# Designing a minibinder against bacterial 6-carboxy-5,6,7,8-tetrahydropterin synthase

Target sequence: MYEVSVQMTFSAAHRLRGYQGRCENLHGHNYRVEVVAAAEKLDDCGLAVDFGVLKQLLGQVLDRFDHADLNELEEFARVNPSAENIARVIFEGLAAVWPLERARLASVSVWESEASRATYHE

Starting minibinder, 85 residues: GYEEQVEGLFERWSRNLSAGRNEAADEAFAEAMRLIQRMKRRLKSGLASDREVREINEAMRAFERRFEDFVRRDFAENARRGFHQ

Predicted starting complex, target first:
């Protein structure tokens, strides 16, 4: 079993509705995102997954999040854009366009700060 | 230009936030985010002149400085008040 990962960043604003019983202002974060793909075998070139392909897939999903108010996105109309929900939404977005037959989407991690990470996998 | 628009939106955000007008502050910030998205789309189109590319890049740098200040101030304020982000 091999795992291949890439990371990208995006800047966005969010608000957690009802957090601590208060109306919160929008908060800005520089999010870091990691996607992990898993493969059982290497190809003839010794690659489990091409890093460039994986990065391009992640970039396509993140483009609409970058410099966005996440609360205005349809995916967050009924759930707060917490790091946990952001990780799940990114995972689901990747899964919907996932073109790789010999590698699976293993996980998505989202860092809200250097020390705070949420990870989603199935 | 673009940079003046970005600065004006952050001034409006700051003014409304200080006055406790949270909805107006959020609207100004969201508008700044939408402006940046329009500028990014313009760059990706490949249709912008060299001058326009420079103007957009200058405005994006101004936005990043303001966004970093916003993140830094908000984090420090939440830490003092015990808020979780």
């Amino acid at each position: 079993m091999y795992e291949v990962s890439v990371q990208m960043t995006f800047s966005a604003a969010h608000r957690l509705r009802g957090y601590q019983g208060r109306c919160e202002n929008l908060h800005g974060h520089n999010y870091r995102v990691e996607v992990v793909a898993a493969a059982e075998k290497l190809d003839d070139c010794g690659l489990a997954v091409d890093f460039g392909v994986l990065k391009q897939l992640l970039g396509q999903v993140l483009d609409r999040f970058d410099h966005a108010d996440l609360n205005e996105l349809e995916e967050f109309a009924r759930v707060n854009p917490s790091a946990e929900n952001i990780a799940r939404v990114i995972f689901e977005g990747l899964a919907a366009v996932w073109p790789l037959e010999r590698a699976r989407l293993a996980s998505v991690s989202v860092w809200e700060s250097e020390a705070s990470r949420a990870t989603y996998h199935e | 230009g673009y940079e003046e628009q970005v600065e004006g939106l952050f001034e409006r955000w700051s003014r409304n936030l200080s006055a406790g007008r949270n909805e107006a502050a959020d609207e100004a910030f969201a508008e700044a985010m939408r402006l940046i998205q329009r500028m990014k789309r313009r760059l990706k189109s490949g249709l912008a002149s060299d001058r326009e590319v420079r103007e957009i890049n200058e405005a994006m740098r101004a936005f990043e400085r303001r966004f970093e200040d916003f993140v830094r101030r908000d984090f420090a304020e939440n830490a003092r008040r015990g808020f979780h982000q």

The site on the synthase includes the stretch from S11 to N30, a patch from D63 to E72, and residues around E84 and E112. The binder has three helices and a C-terminal loop, and at first it has no reliably predicted position on the target. The structures and binding effects below are a prediction model's estimates, presumably sensible but not measured.

Each candidate is compared with the baseline, the best design up to that point. All replacements are in the binder.

## D74→S

D74 sits on helix 3, with no contacts that can be assigned in the starting design. Serine here outperforms the start by a wide margin in silico and becomes the baseline. The binder now docks, with S74 against target H27 and hydrogen-bonded to the backbone of target G28. A small hydroxyl probably suits this close approach better than a carboxylate, which is costly to bury.

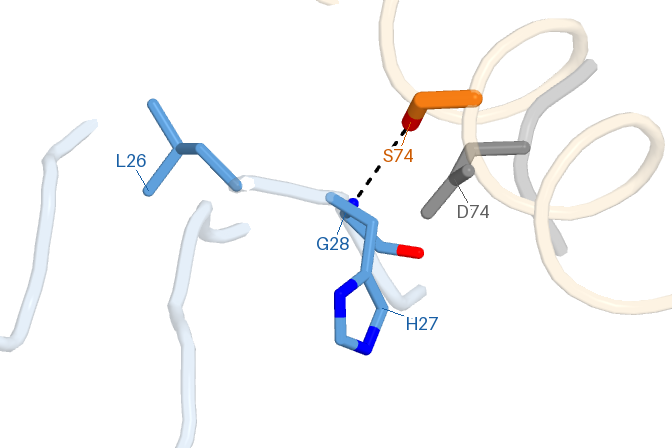
D74→S near target L26, H27 and G28, with the old binder overlaid on the new pose (old side chain gray, new orange, target blue). Here and below, any dashes link polar atoms that lie close in one sampled model; some don't hold up in repeat predictions, and the text doesn't count them.

## N22→D

On helix 2, N22 rests against target N25. The aspartate candidate ties with the baseline in silico and is not kept. D22 hydrogen-bonds to the same partner, so either polar side chain seems adequate.

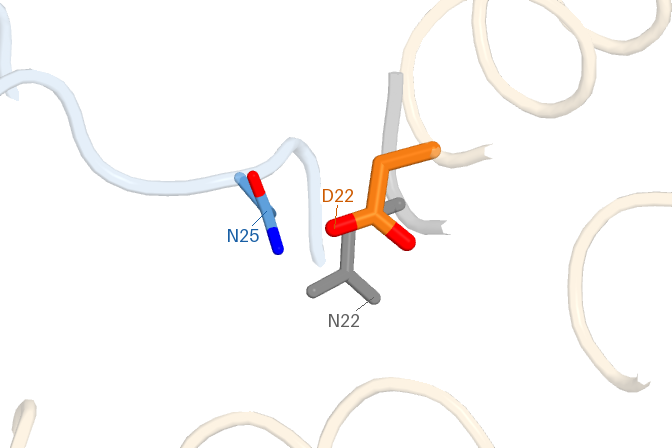
N22→D beside target N25.

## F67→P, F75→D and F83→A

On helix 3, F67 contacts target S11, A12 and H67, and F75 contacts target H29. F83, in the terminal loop, lies on target R22 and E24. Replacing all three underperforms severely in silico, and the docking becomes uncertain. Proline may distort the helix while aromatic packing is lost, but the effects cannot be separated.

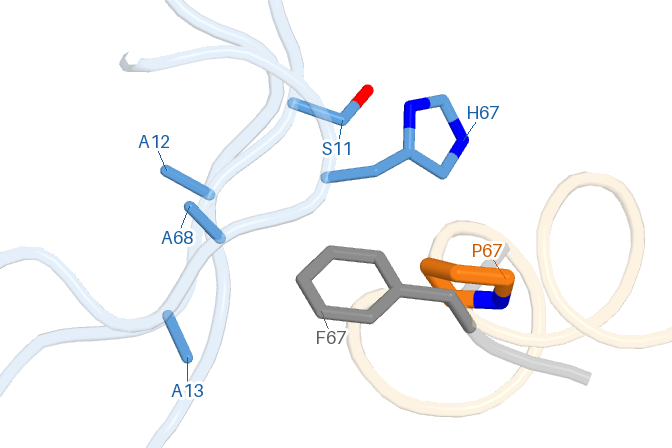
F67→P overlaid on the baseline pose, near target S11, A12 and H67.

## F67→K

This candidate changes only F67, putting lysine where the ring meets target S11, A12 and H67. In silico it greatly underperforms the baseline. No dependable complex emerges, plausibly because a flexible, charged chain is a poor substitute for a ring on this largely uncharged patch.

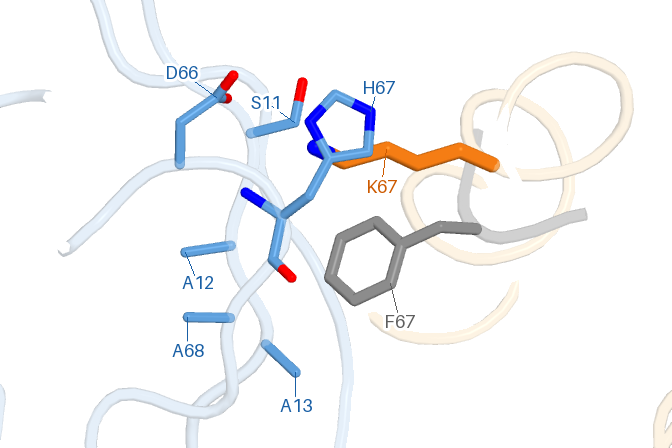
F67→K overlaid on the baseline pose, near target S11, A12, D66 and H67.

## F67→M and R81→V

Methionine replaces the same ring, and valine replaces R81, a helix 3 residue that grazes target N25. The pair underperforms heavily in silico, with no settled binding mode. Hydrophobicity alone may be insufficient at 67, although R81→V could also be responsible.

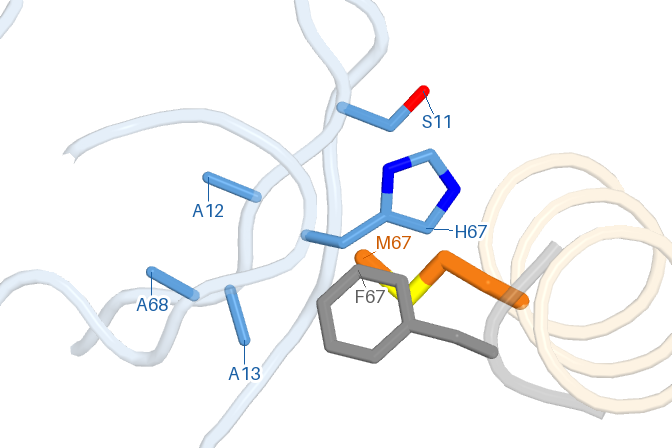
F67→M with target S11, A12 and H67.

## F29→H and F83→L

F29 on helix 2 touches target A13 and L26, while F83 touches target R22 and E24. This combination underperforms by a large margin in silico, and the binder can no longer be placed with confidence. A polar ring beside nonpolar target residues, the loss of the loop's aromatic ring, or both could explain it.

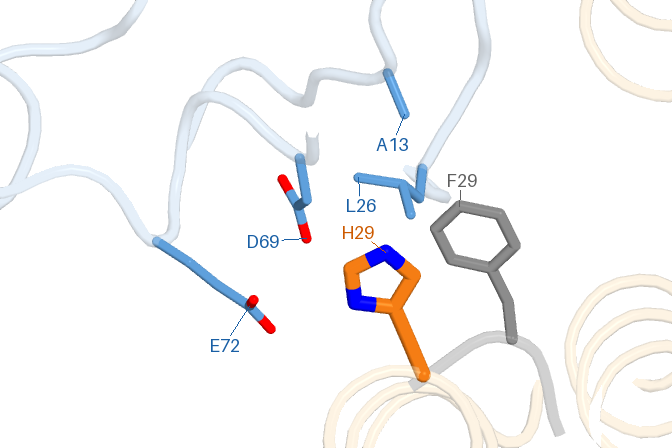
F29→H among target A13, L26, D69 and E72.

## F63→R

Arginine replaces F63, a helix 3 residue in only light contact with target H67. The candidate strongly underperforms in silico and loses its defined docking. So small a contact does not explain the result; perhaps F63 also supports the binder's own fold.

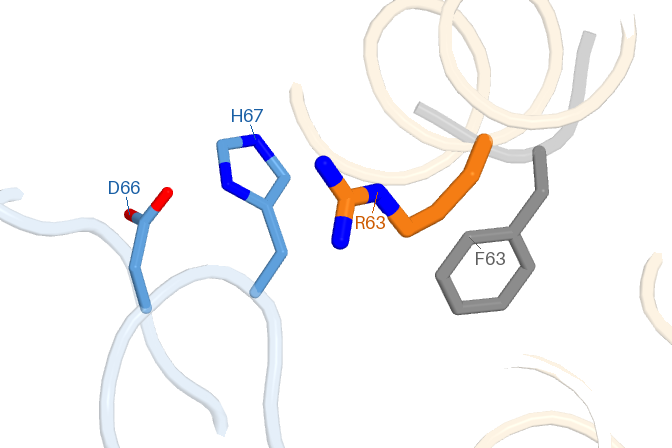
F63→R near target D66 and H67.

## F67→R

Here arginine takes the place of the ring lying on target S11, A12 and H67. It underperforms drastically in silico, leaving no trustworthy pose. Its flat but charged guanidinium group apparently cannot stand in for phenylalanine. All the candidates altered at 67 are consistent with a need for an uncharged aromatic ring.

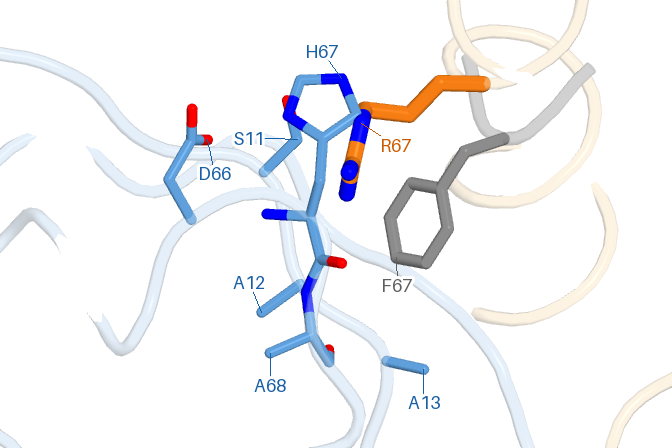
F67→R overlaid on the baseline pose, near target S11, A12 and H67.

## N78→S

N78, late in helix 3, leans on target H27. Shortening it to serine underperforms in silico. S78 has no persistent partner, and binder F75 loses its contact with target H29. Serine may be too small to hold this end of the helix against the target.

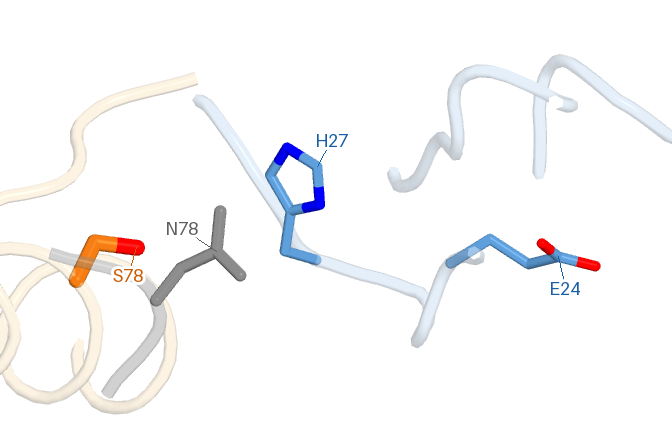
N78→S with target E24 and H27.

## Q85→R

The binder's last residue, Q85, lies against target L16 and E24. With arginine there, the candidate outperforms the baseline in silico and replaces it.

R85 forms salt bridges with target E84 and E112, rests on L16 and Y19, and uses its backbone to hydrogen-bond to target H14, H27 and H29. Binder N78 gains hydrogen bonds to target H27 and the N25 backbone, and binder F83 reaches target Q20. The long cationic side chain likely anchors the tail at the acidic residues, settling its neighbours too.

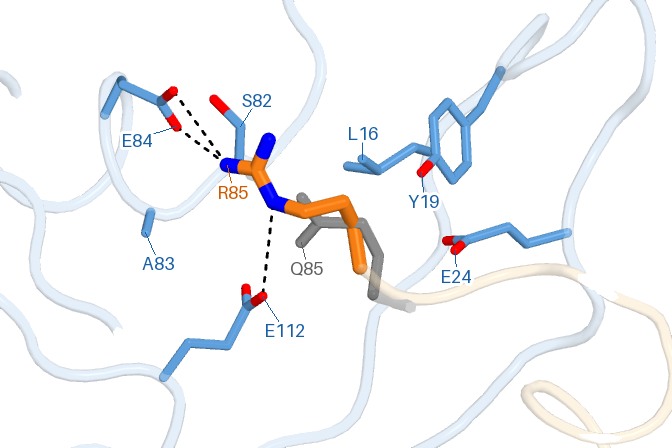
Q85→R among target L16, Y19, E24, E84 and E112.

## E64→D and F75→G

Both positions are on helix 3, where E64 touches target H67 and F75 touches target H29. Together the replacements outperform the baseline in silico, and both carry forward.

D64 hydrogen-bonds to target H67, which binder F67 no longer contacts, and G75 only brushes target H27. Binder D26 gains contact with target N25 and L26, including a hydrogen bond to the L26 backbone. Removing the ring may let the helices settle differently, or the shorter acid may fit the histidine better; neither change is tested alone.

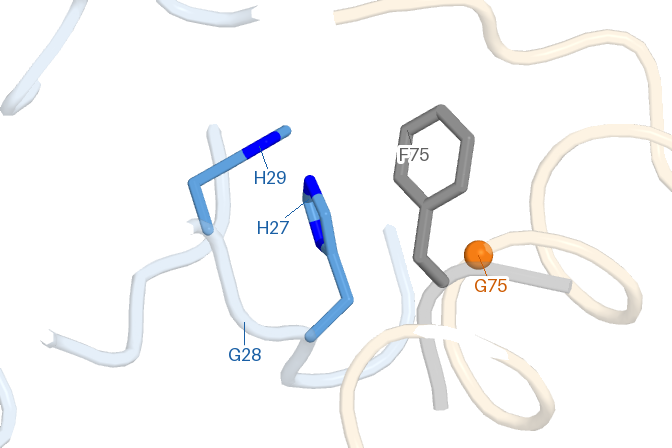
F75→G beside target H27, G28 and H29.

## I36→M

I36 on helix 2 sits against target H67. Methionine here underperforms sharply in silico. M36 still touches that histidine, and binder F67 regains it, but binder D26 loses its packing on target N25 and L26, and binder M33 leaves target A12. The longer side chain may push helix 2 out of position.

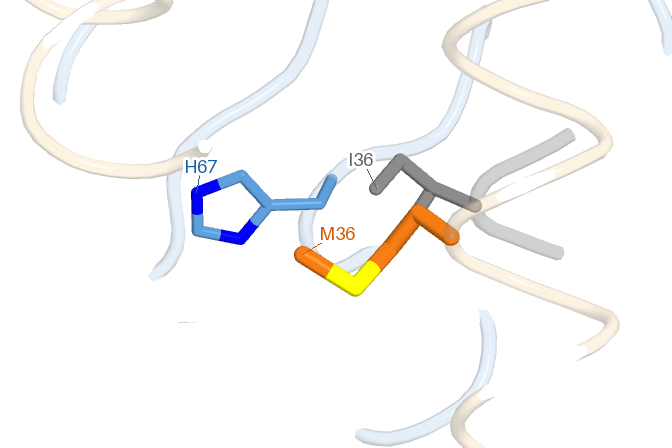
I36→M next to target H67.

## F70→A

F70 on helix 3 spreads across target A13, L26, H27 and G28. Cutting it back to alanine makes no clear difference in silico, so F70 stays. A70 has no stable contact, and binder S74 and N78 lose hydrogen bonds. Meanwhile, binder F29 reaches target H27 and the backbone of binder H84 bonds to target Y19, which may compensate.

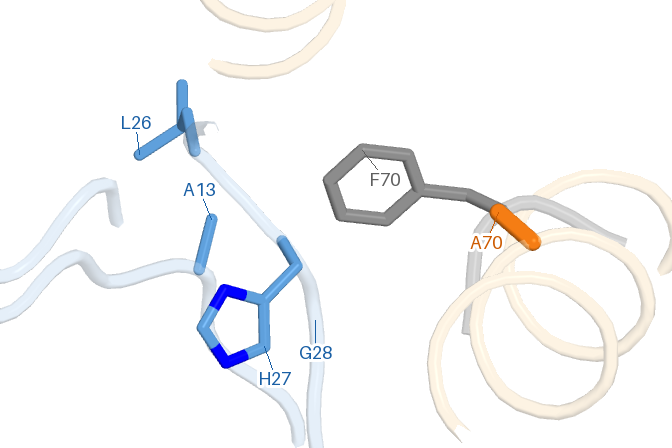
F70→A with target A13, L26, H27 and G28.

## D64→H

Histidine replaces D64, a hydrogen-bond partner of target H67. The result is level with the baseline in silico, and D64 remains. H64 keeps the bond and, along with binder F67, packs against that histidine. Losses on helix 2 may offset this: M33 leaves target A12 and H67, and R34 stops packing against target E72.

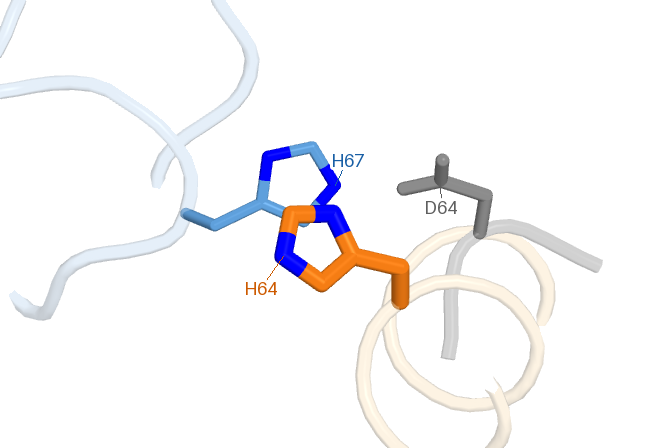
D64→H beside target H67.

## F29→A

In the current baseline, F29 on helix 2 contacts target L26. The alanine candidate outperforms it in silico and is adopted. A29 hardly reaches that leucine, and binder M33 loses target A12, so the contacts do not explain the gain. Relief of crowding is possible. The earlier F29→H retained a bulky ring, though it came with another replacement on a different baseline.

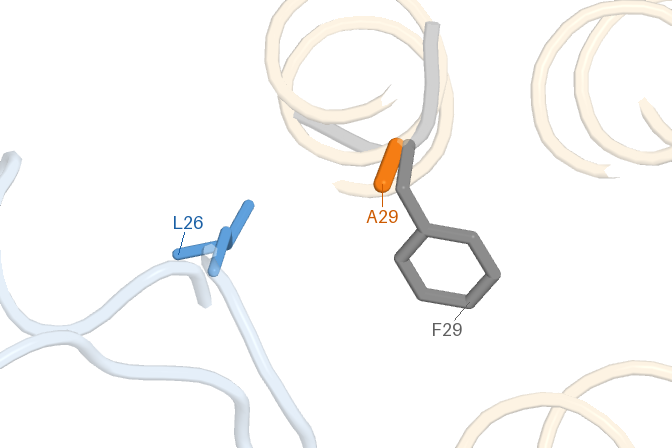
F29→A near target L26.

## N57→R, V71→M and H84→F

On helix 3, N57 has no regular target partner and V71 lies on target G28 and H29. Loop residue H84 skims target Y19, E24 and E112. In silico this triple performs much like the baseline and is set aside.

R57 stays unengaged, M71 extends to target N30, and the F84 backbone bonds to target Y19. Binder N78 gains packing on target N25 but loses it on H27, along with a hydrogen bond to target E24. Binder S74 loses its bond to target G28. The gains and losses may cancel.

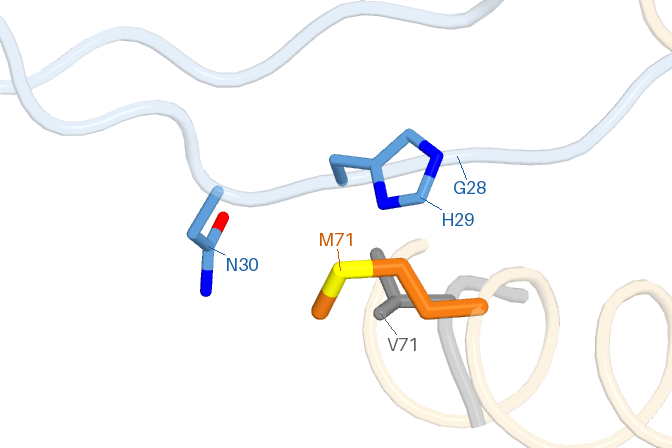
V71→M along target G28, H29 and N30.

## F83→W

Loop residue F83 now covers target Y19, Q20, R22, C23 and E24. Tryptophan roughly matches it in silico and is not retained. W83 keeps all those partners except Q20 and hydrogen-bonds to the Y19 backbone, while binder N78 and R81 lose packing on target E24 and N25, respectively. This surface seems to accept either aromatic.

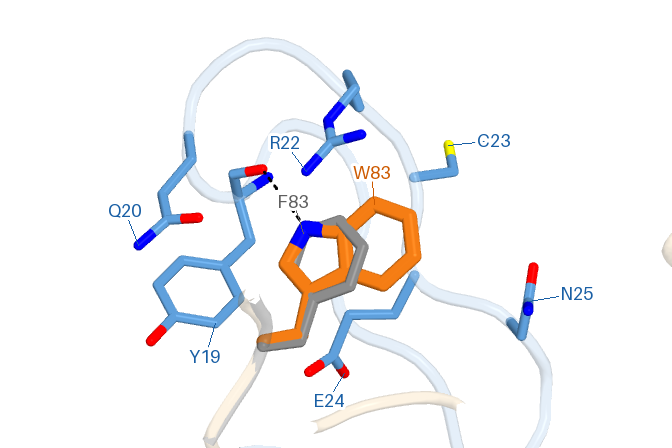
F83→W against target Y19, Q20 and R22 through N25.

## H84→N

H84 has only glancing contact with target Y19, E24 and E112. Asparagine leaves performance essentially unchanged in silico, and the baseline stands. N84 hydrogen-bonds to target Y19, but such a bond may gain little over one to water.

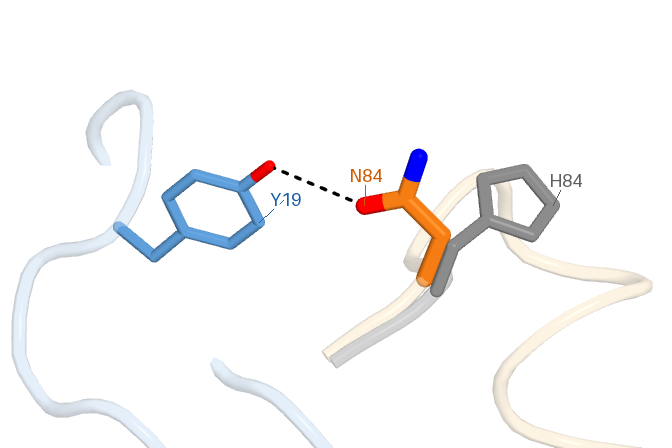
H84→N beside target Y19.

## I36→A, K44→T and N78→T

On helix 2, I36 touches target H67 and K44 forms a salt bridge with target D63. On helix 3, N78 hydrogen-bonds to target E24, H27 and the N25 backbone. This candidate outperforms the baseline in silico, and all three replacements are kept.

A36 still touches target H67, now joined by binder Q37, and binder M33 regains target A12. T44 disengages, while binder K40 takes over the salt bridge to target D63. T78 hydrogen-bonds to target N25, although binder N22 and R81 lose their contacts there. A smaller residue at 36 may let helix 2 sit closer, which would fit the methionine result, but no single replacement can be credited.

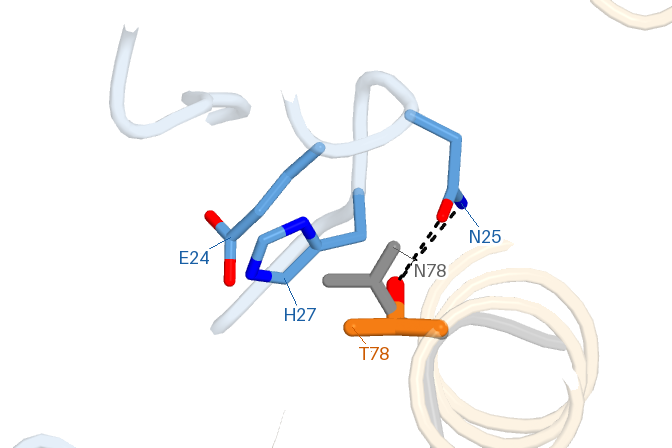
N78→T with target E24, N25 and H27.

## The best design and what the target wants

That last candidate is the best overall, far outperforming the start in silico with a confidently predicted interface. It carries F29→A, I36→A, K44→T, E64→D, D74→S, F75→G, N78→T and Q85→R.

Final sequence: GYEEQVEGLFERWSRNLSAGRNEAADEAAAEAMRLAQRMKRRLTSGLASDREVREINEAMRAFDRRFEDFVRRSGAETARRGFHR

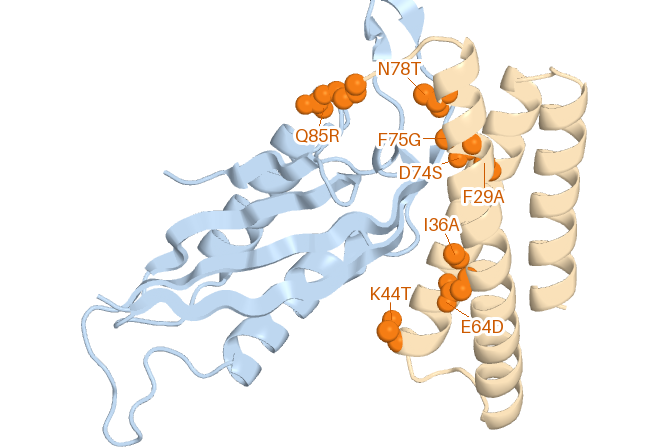
The final complex, with the target pale blue, the binder pale orange and side chains that differ from the start as orange spheres.

On helix 3, the predictions favor phenylalanine at 67, against target S11, A12 and G28, and at 63, beside target H67. They prefer a small hydroxyl at 74, next to target H27 and G28. Aspartate or histidine at 64 can hydrogen-bond to target H67, and asparagine or threonine at 78 to target N25. F70 and V71 cover the area around target G28, though F70 appears dispensable.

On helix 2, the favored design has small residues at 29 and 36, with M33 lying across target A12, A13 and H67 through D69. Complementary charges surround them: binder D26, R34 and K40 pair with target R15, E72 and D63, respectively. In the tail, the predictions favor an aromatic at 83 over target Y19 and R22 through E24, and arginine at 85 reaching target E84. Position 84 is tolerant.

The predictions argue against positive charge at binder 63 or 67, aspartate at 74, methionine at 36 and serine at 78. An added hydrogen bond often leaves predicted binding unchanged, so judge each replacement by what happens across the whole interface.